Scientist: The target is a type II toxin-antitoxin system RelE/ParE family toxin from Bacteroidota: MALKIEWTANAIEDYKQVVDYLLKEWPLKVAADFVNNLEERVDNLNSFPNIGMASLKDPSIRSIVITKHNKLYYRNSPGKIEILGIFDTRQSPGKNKYD

The starting binder is a nanobody, numbered sequentially along its chain: QVQLQESGGGLVQAGGSLRLSCAGSGRTDDISLVAWFRQAPGKEREFVSSITWRGGITVYRDSVKGRFTIARDNAANAVYLQMNSLKPEDTAVYYCAADDRRDNSVYWGQGTQVTVSS

Structure prediction before any mutation:
């Protein structure tokens, strides 16, 4: 009974924006390392769905760190993990719609 | 241990189309990210498009969005770049690159020339 991992359209767009930035401004290896780290962390949610820090606004939403600059937000629901978005931690806290 | 070979470059008039292919050989079952870069004479190499092997997440340089499409073919062990509505500024050597998760290394092809005449 493996968890179903689903990506929202917003999360896909956030992911695209991070990779796009990294490929434009940094060597390819930096972008590849991000992709590998992201995929590993998302895979780990299948085994440890509650490892992330719960949101005070909505306890069903949790976050995990992907890099020192990025957090991934997800919802842990019965039978599935829903990836909601990726937030750049250097942005103003007011722009973070999950905290 | 991963080898990449580009093909499909050539000379085309502005407004035309070309399809580039990046064929992988060797041990390719742990490739995580494939990207196209290009380099025009006298300029730095620049990102064009990428695709994640899992999930097929695609990214495009803004100047090629809507004109270029990246796609993968798992059976052929290849990635394609369909280039439509080509412009003279698209003239460059196009390189494919792939990240191999197994050895945490990026591999590059030798490049294929694309020339767009006005």
């Amino acid at each position: 009974m493996a968890l179903k991992i689903e990506w929202t359209a917003n999360a896909i767009e956030d992911y695209k924006q991070v990779v796009d930035y990294l490929l434009k401004e940094w060597p390819l290896k930096v972008a590849a390392d991000f992709v590998n780290n992201l995929e590993e962390r998302v895979d780990n949610l299948n085994s440890f769905p509650n490892i992330g820090m719960a949101s005070l606004k909505d306890p069903s939403i949790r976050s995990i760190v992907i890099t020192k600059h990025n957090k991934l937000y997800y919802r842990n629901s019965p039978g599935k993990i829903e990836i909601l978005g990726i937030f750049d931690t250097r942005q103003s806290p007011g722009k973070n719609k999950y905290d | 241990q991963v080898q990449l070979q580009e093909s499909g470059g050539g000379l085309v008039q502005a407004g035309g189309s070309l399809r580039l292919s990046c064929a992988g050989s060797g041990r390719t079952d742990d490739i995580s990210l494939v990207a196209w870069f290009r380099q025009a004479p006298g300029k730095e190499r620049e990102f064009v498009s990428s695709i994640t092997w899992r999930g097929g997440i695609t990214v495009y340089r803004d100047s090629v969005k809507g004109r270029f499409t990246i796609a993968r073919d798992n059976a052929a062990n290849a990635v394609y770049l369909q280039m439509n509505s080509l412009k003279p500024e698209d003239t460059a050597v196009y390189y494919c690159a792939a990240d191999d998760r197994r050895d945490n290394s990026v591999y590059w092809g030798q490049g294929t020339q694309v020339t767009v005449s006005s």

Where does it sit?

Colleague: On a largely helical face. Its CDR2 lies against target I12, Y15, K16 and V19 and reaches the acidic E39 and D43. CDR1 and CDR3 meet target A32 and N36, while framework residues cover target L23 and L28. Every structure and binding change here is computed, not measured. Each trial mutates the template, the best binder so far.

Scientist: Do V to W at position 59, R to N at 101 and S to I at 105 improve recognition?

Colleague: No, predicted recognition worsens. In CDR2, W59 adds contact with target L23 and a hydrogen bond to the K16 backbone. In CDR3, N101 gives up the salt bridge to target E39, and I105 finds no steady partner. Binder S32 and D99 also lose their hydrogen bonds to target N36, so the losses may outweigh the gains.

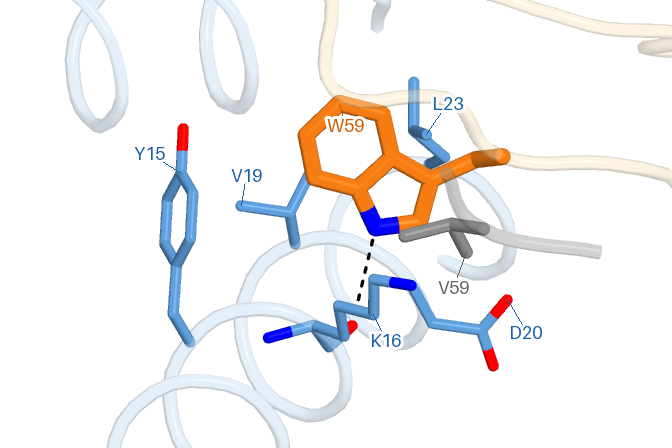
V to W at 59 beside target K16, V19, D20 and L23, with the old side chain gray, the new one orange and target residues blue. Throughout, dashed lines are the polar contacts of just the one model drawn; the description keeps to bonds found in a majority of the models.

Scientist: I'm curious whether G to R at 55 holds the target more firmly than the template does.

Colleague: Yes, more firmly in the prediction, and it becomes the template. This CDR2 glycine has no stable contact. Arginine lies against target W7 and Y15 and pairs with E39, although binder R101 loses its own bridge there. A long side chain probably helps by covering unused aromatic surface.

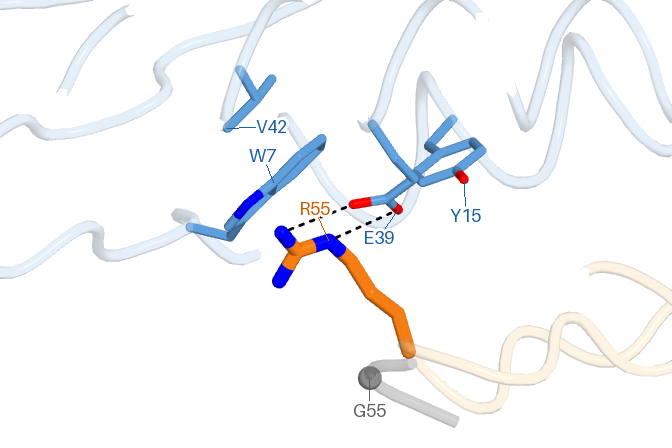
G to R at 55, with target W7, Y15, E39 and V42.

Scientist: S to N at 32 with N to D at 104 would impair recognition. True?

Colleague: Not true; predicted recognition stays steady, so the template stands. In CDR1, N32 hydrogen-bonds to target N36 as serine does. In CDR3, D104 turns a hydrogen bond with target K29 into a salt bridge, with no evident benefit.

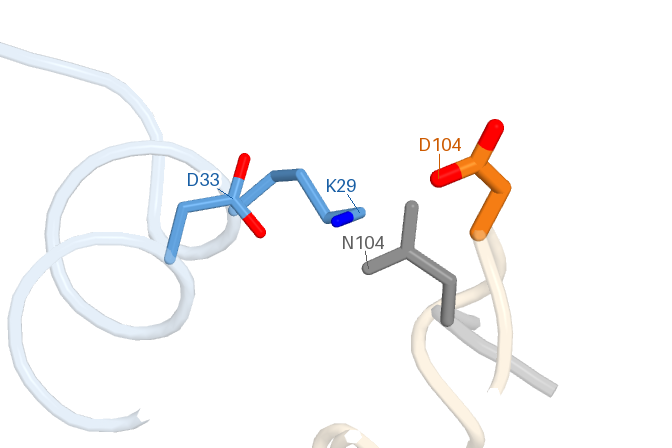
N to D at 104, with target K29 and D33.

Scientist: What verdict would you give R to K at 54, I to F at 57 and D to L at 99?

Colleague: Unfavourable; predicted binding drops sharply. K54 keeps the bridge to target D43 but not E39. F57 trades target K16 for W7 and I12. In CDR3, L99 touches target L28 and A32 but cannot make aspartate's polar links to K29 and N36. Binder L33 also loses its packing, and the blame can't be assigned to one mutation.

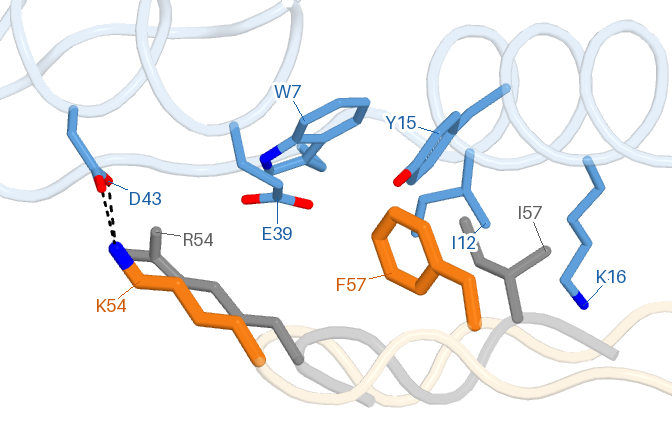
I to F at 57 and R to K at 54, with target W7, Y15, E39 and D43.

Scientist: Do R to G at 54, I to T at 57 and T to N at 58 confer better recognition?

Colleague: No, predicted recognition is far worse, and the binder has no reliable placement. In the template, R54 pairs with target E39 and D43, I57 rests on Y15 and K16, and T58 only grazes K16. Removing charge and hydrophobic bulk together plausibly undermines CDR2.

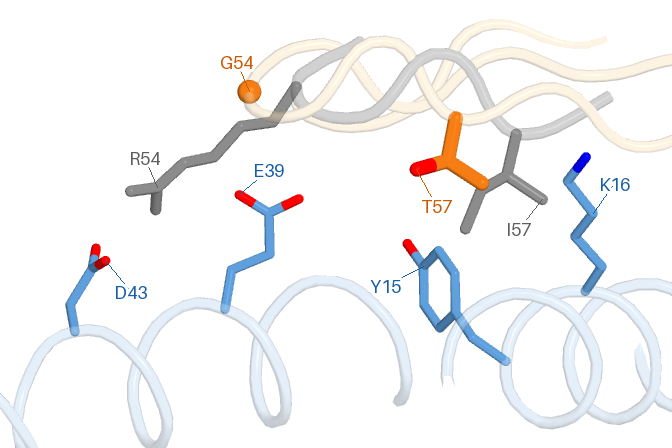
I to T at 57 and R to G at 54, with target Y15, K16, E39 and D43.

Scientist: Does S to N at 32, by itself, leave the target more firmly bound?

Colleague: No, about as firmly, by prediction. Either small polar side chain hydrogen-bonds to target N36, so the two seem interchangeable. The template keeps serine.

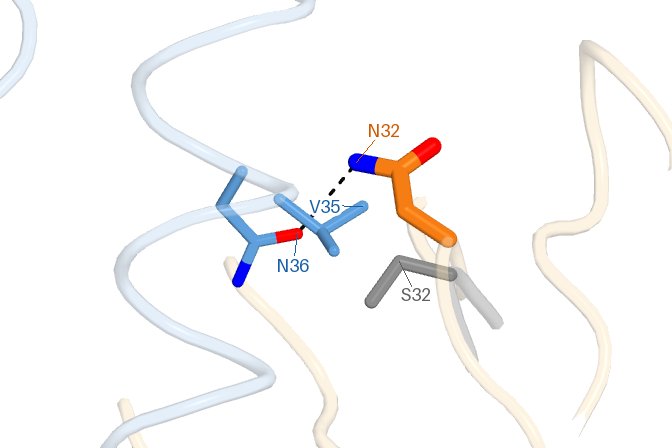
S to N at 32, with target V35 and N36.

Scientist: Suppose I say T to Q at 58, A to I at 97 and D to I at 99 would impair recognition. True?

Colleague: True, predicted recognition is badly impaired. Q58 remains peripheral. I97 and I99 both pack against target L28, but aspartate's links to K29 and N36 disappear, and binder L33 again loses target L28, A31 and A32. Added bulk in CDR3 may be displacing CDR1.

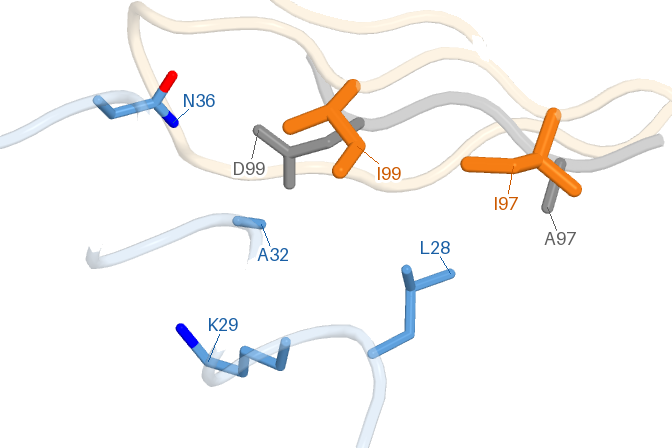
D to I at 99 and A to I at 97, with target L28, K29, A32 and N36.

Scientist: And your verdict on S to N at 32 with D to F at 99?

Colleague: Unfavourable; modelled binding goes down. F99 lies on target A32 and N36 without the bridge to K29, and N32 loses its hydrogen bond to target N36. Since N32 alone is neutral, phenylalanine is the likely cause.

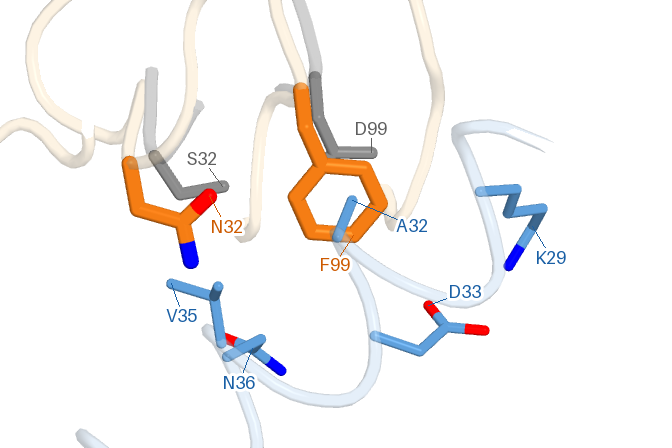
D to F at 99 and S to N at 32, with target K29, A32 and N36.

Scientist: Do I to V at 57 and V to W at 59 improve recognition?

Colleague: No, it is predicted to worsen. V57 retains target Y15 and K16, and W59 spreads further along that helix, bonding to the K16 backbone. Yet binder L33 and V106 both come off target L28. Both variants with W59 fare worse, hinting that it is too large, though neither isolates it.

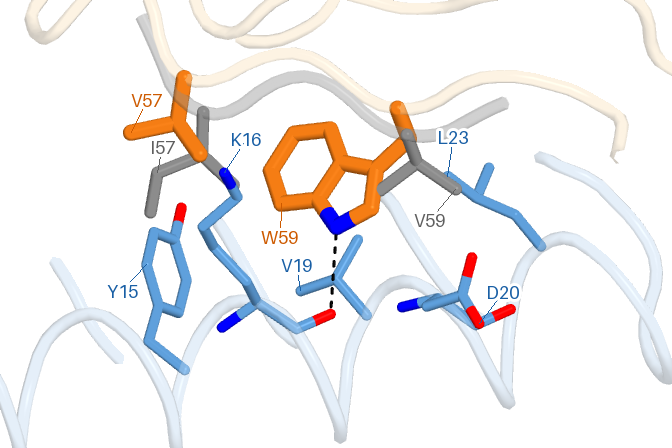
V to W at 59 and I to V at 57, with target Y15, K16, V19, D20 and L23.

Scientist: I wonder whether T to E at 58 with R to N at 101 gives a firmer hold.

Colleague: No, the computed hold is about the same. E58 hardly reaches target K16, despite their opposite charges. N101 hydrogen-bonds to target N36, which this template's arginine only brushes, but binder S32 and D99 lose their bonds to it. That looks like an even exchange.

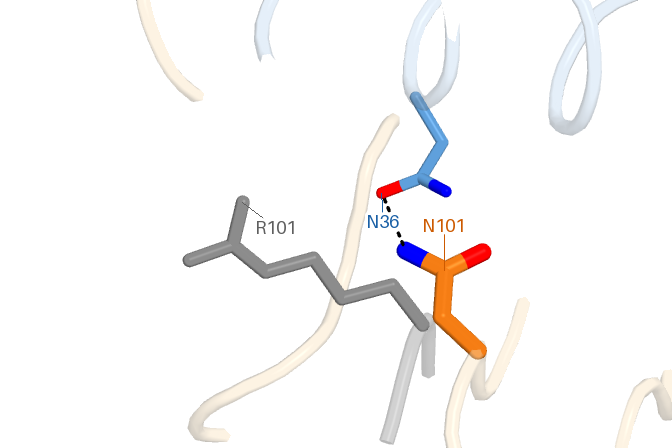
R to N at 101, with target N36.

Scientist: D to Y at 99 with V to R at 106 would impair recognition. Is that so?

Colleague: Yes, severely, in the prediction. Y99 packs on target L28, K29 and A32 but forfeits the salt bridge and hydrogen bond. R106 largely abandons valine's packing on target L28 and K29. A positive charge is probably a poor match for a leucine and a lysine.

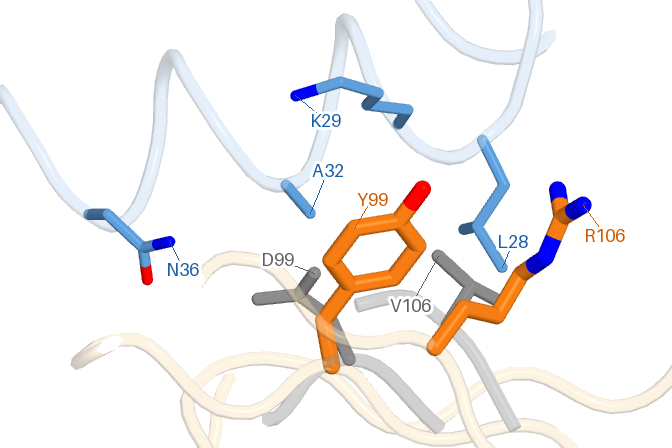
D to Y at 99 and V to R at 106, with target L28, K29, A32 and N36.

Scientist: How would you judge T to I at 52 with D to G at 99?

Colleague: Favourable; predicted binding goes up, and both mutations enter the template. In CDR2, threonine touches only target V35, whereas isoleucine also reaches Y15 and V19, a hydrophobic patch that should suit it. G99 sheds aspartate's polar contacts, so those are dispensable here. The earlier trouble at 99 may therefore come from bulk, although I52 could be masking a cost.

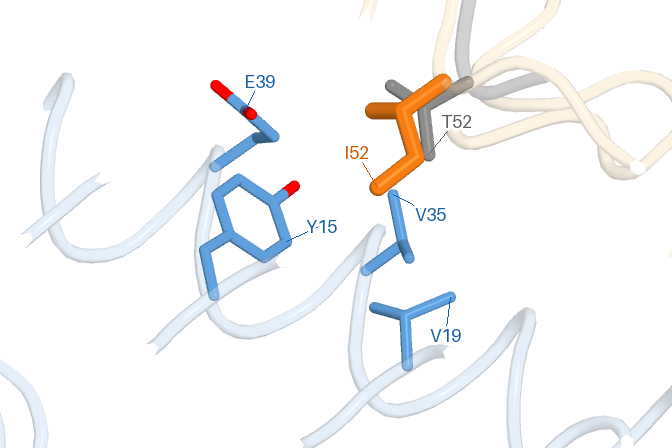
T to I at 52, with target Y15, V19, V35 and E39.

Scientist: Do A to V at 35, I to W at 52 and R to F at 55 confer improved recognition?

Colleague: Yes, predicted recognition improves, and all three are carried forward. Binder V35 packs against target L23 and L28, where alanine scarcely reaches. W52 spans target W7, Y15, V35 and L38 and hydrogen-bonds to E39, using both its broad ring and its NH. F55 gives up the E39 bridge and lies on the strand residues I5 and W7. Better hydrophobic coverage is a likely explanation, but the credit belongs to the set.

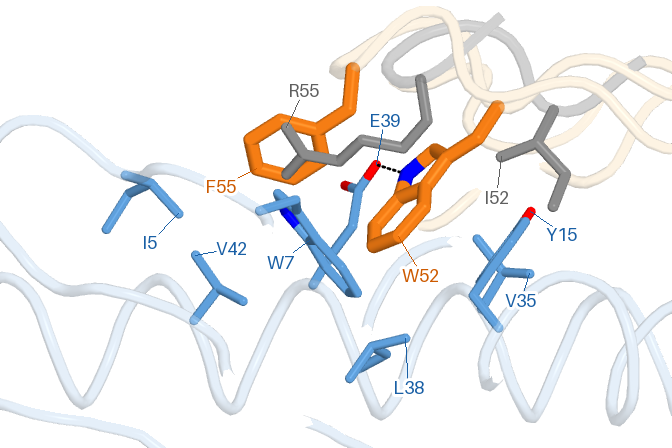
I to W at 52 and R to F at 55, with target I5, W7, Y15, V35, L38 and E39.

Scientist: Would V to S at 59 hold the target more firmly?

Colleague: No, about as firmly, as modelled, so valine stays. Serine replaces packing on target K16, V19 and D20 with a hydrogen bond to D20. This partly polar stretch apparently accepts either.

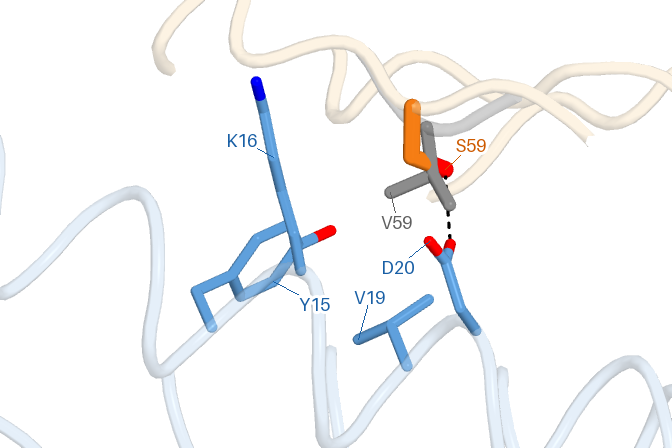
V to S at 59, with target Y15, K16, V19 and D20.

Scientist: R to H at 101 would impair recognition. True?

Colleague: Not true; expected recognition holds steady, and the template is unchanged. Histidine still rests on target N36 and E39 but loses the bridges to E39 and D43. Binder R54 picks up a bridge to E39, which may compensate.

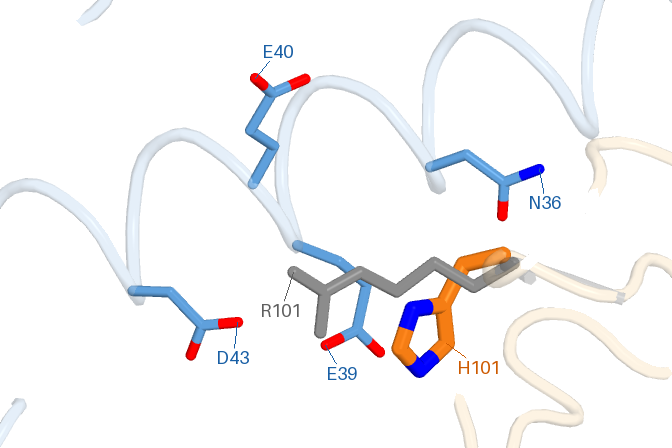
R to H at 101, with target N36, E39, E40 and D43.

Scientist: What's the verdict on V to A at 35 with W to T at 52?

Colleague: Unfavourable; predicted binding falls steeply. Restoring these starting residues nearly removes position 35 from target L23 and L28, and leaves T52 touching only target V35. Binder F55 is still present, so it is not enough without this pair.

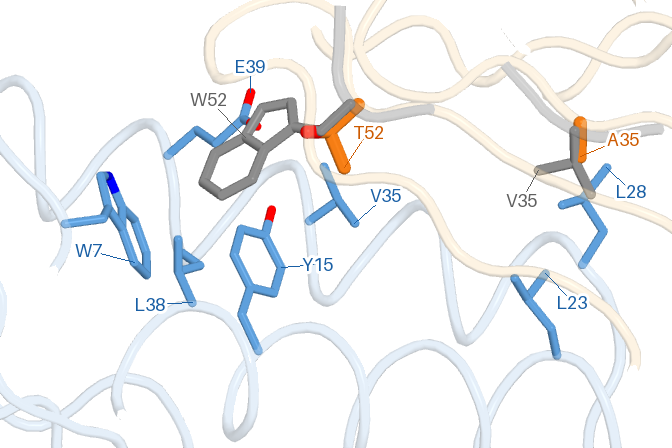
W to T at 52 and V to A at 35, with target W7, Y15, L23, L28 and L38.

Scientist: Do L to Y at 33, S to N at 50 and I to M at 57 improve recognition?

Colleague: No, computed recognition worsens, and the binder shifts. Y33 leaves target A31 and hydrogen-bonds to N36, while N50 bonds to Y15. But M57 keeps only target W7, losing I12, Y15 and K16, and binder V35 leaves target L23 and L28. The new hydrogen bonds seem not to repay the lost packing.

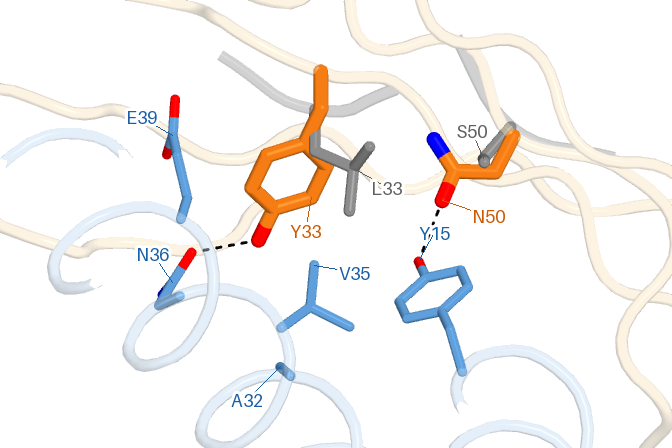
L to Y at 33 and S to N at 50, with the old binder laid onto the new pose, beside target Y15, V35, N36 and E39.

Scientist: I'm curious whether S to G at 50 makes the hold firmer.

Colleague: No, the predicted hold is much the same, and serine stays. This CDR2 residue only skims target V19 and L23, and glycine makes no lasting contact, so there seems little to lose.

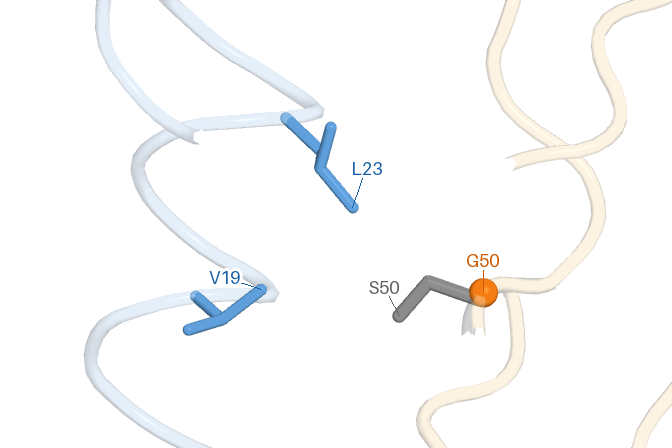
S to G at 50, with target V19 and L23.

Scientist: S to L at 32 with V to T at 59 would impair recognition. True?

Colleague: Not true; predicted recognition stays level, and neither is kept. L32 exchanges the hydrogen bond to target N36 for packing on V35, N36 and E39. T59, shaped like valine, retains target K16 and V19.

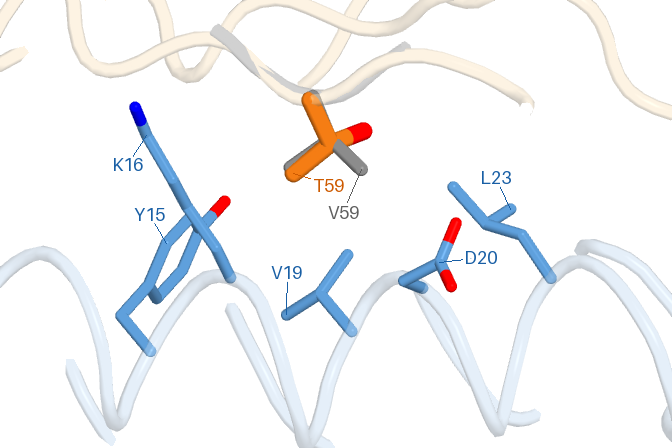
V to T at 59, with target Y15, K16, V19, D20 and L23.

Scientist: Which design comes out best overall?

Colleague: The one carrying V35, W52, F55 and G99. It is predicted to bind far better than the start, with a confidently modelled interface: QVQLQESGGGLVQAGGSLRLSCAGSGRTDDISLVVWFRQAPGKEREFVSSIWWRFGITVYRDSVKGRFTIARDNAANAVYLQMNSLKPEDTAVYYCAAGDRRDNSVYWGQGTQVTVSS

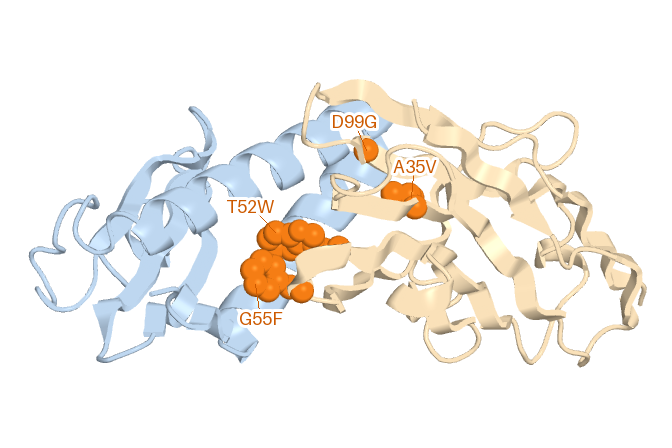
The whole final complex, with the target pale blue, the binder pale orange and side chains that differ from the start as orange spheres.

Scientist: So what does this target want from a binder?

Colleague: The predictions favor broad hydrophobic coverage, especially from CDR2. That means tryptophan at 52 across target W7, Y15, V35 and L38, a large side chain at 55 against W7, and isoleucine at 57 on I12, Y15 and K16. Around target L23 and L28, they favor binder V35 and V106 alongside framework F37, F47 and W108.

Binder R54 and R101 supply positive charge for target E39 and D43, though histidine also serves at 101. Positions 32 and 58 are tolerant, and 50 and 59 accept small residues.

Mostly from combined mutations, the predictions argue against bulk at 99, tryptophan at 59, arginine at 106, and stripping down 54 and 57 together. Extra hydrogen bonds appear to be a poor trade for existing packing.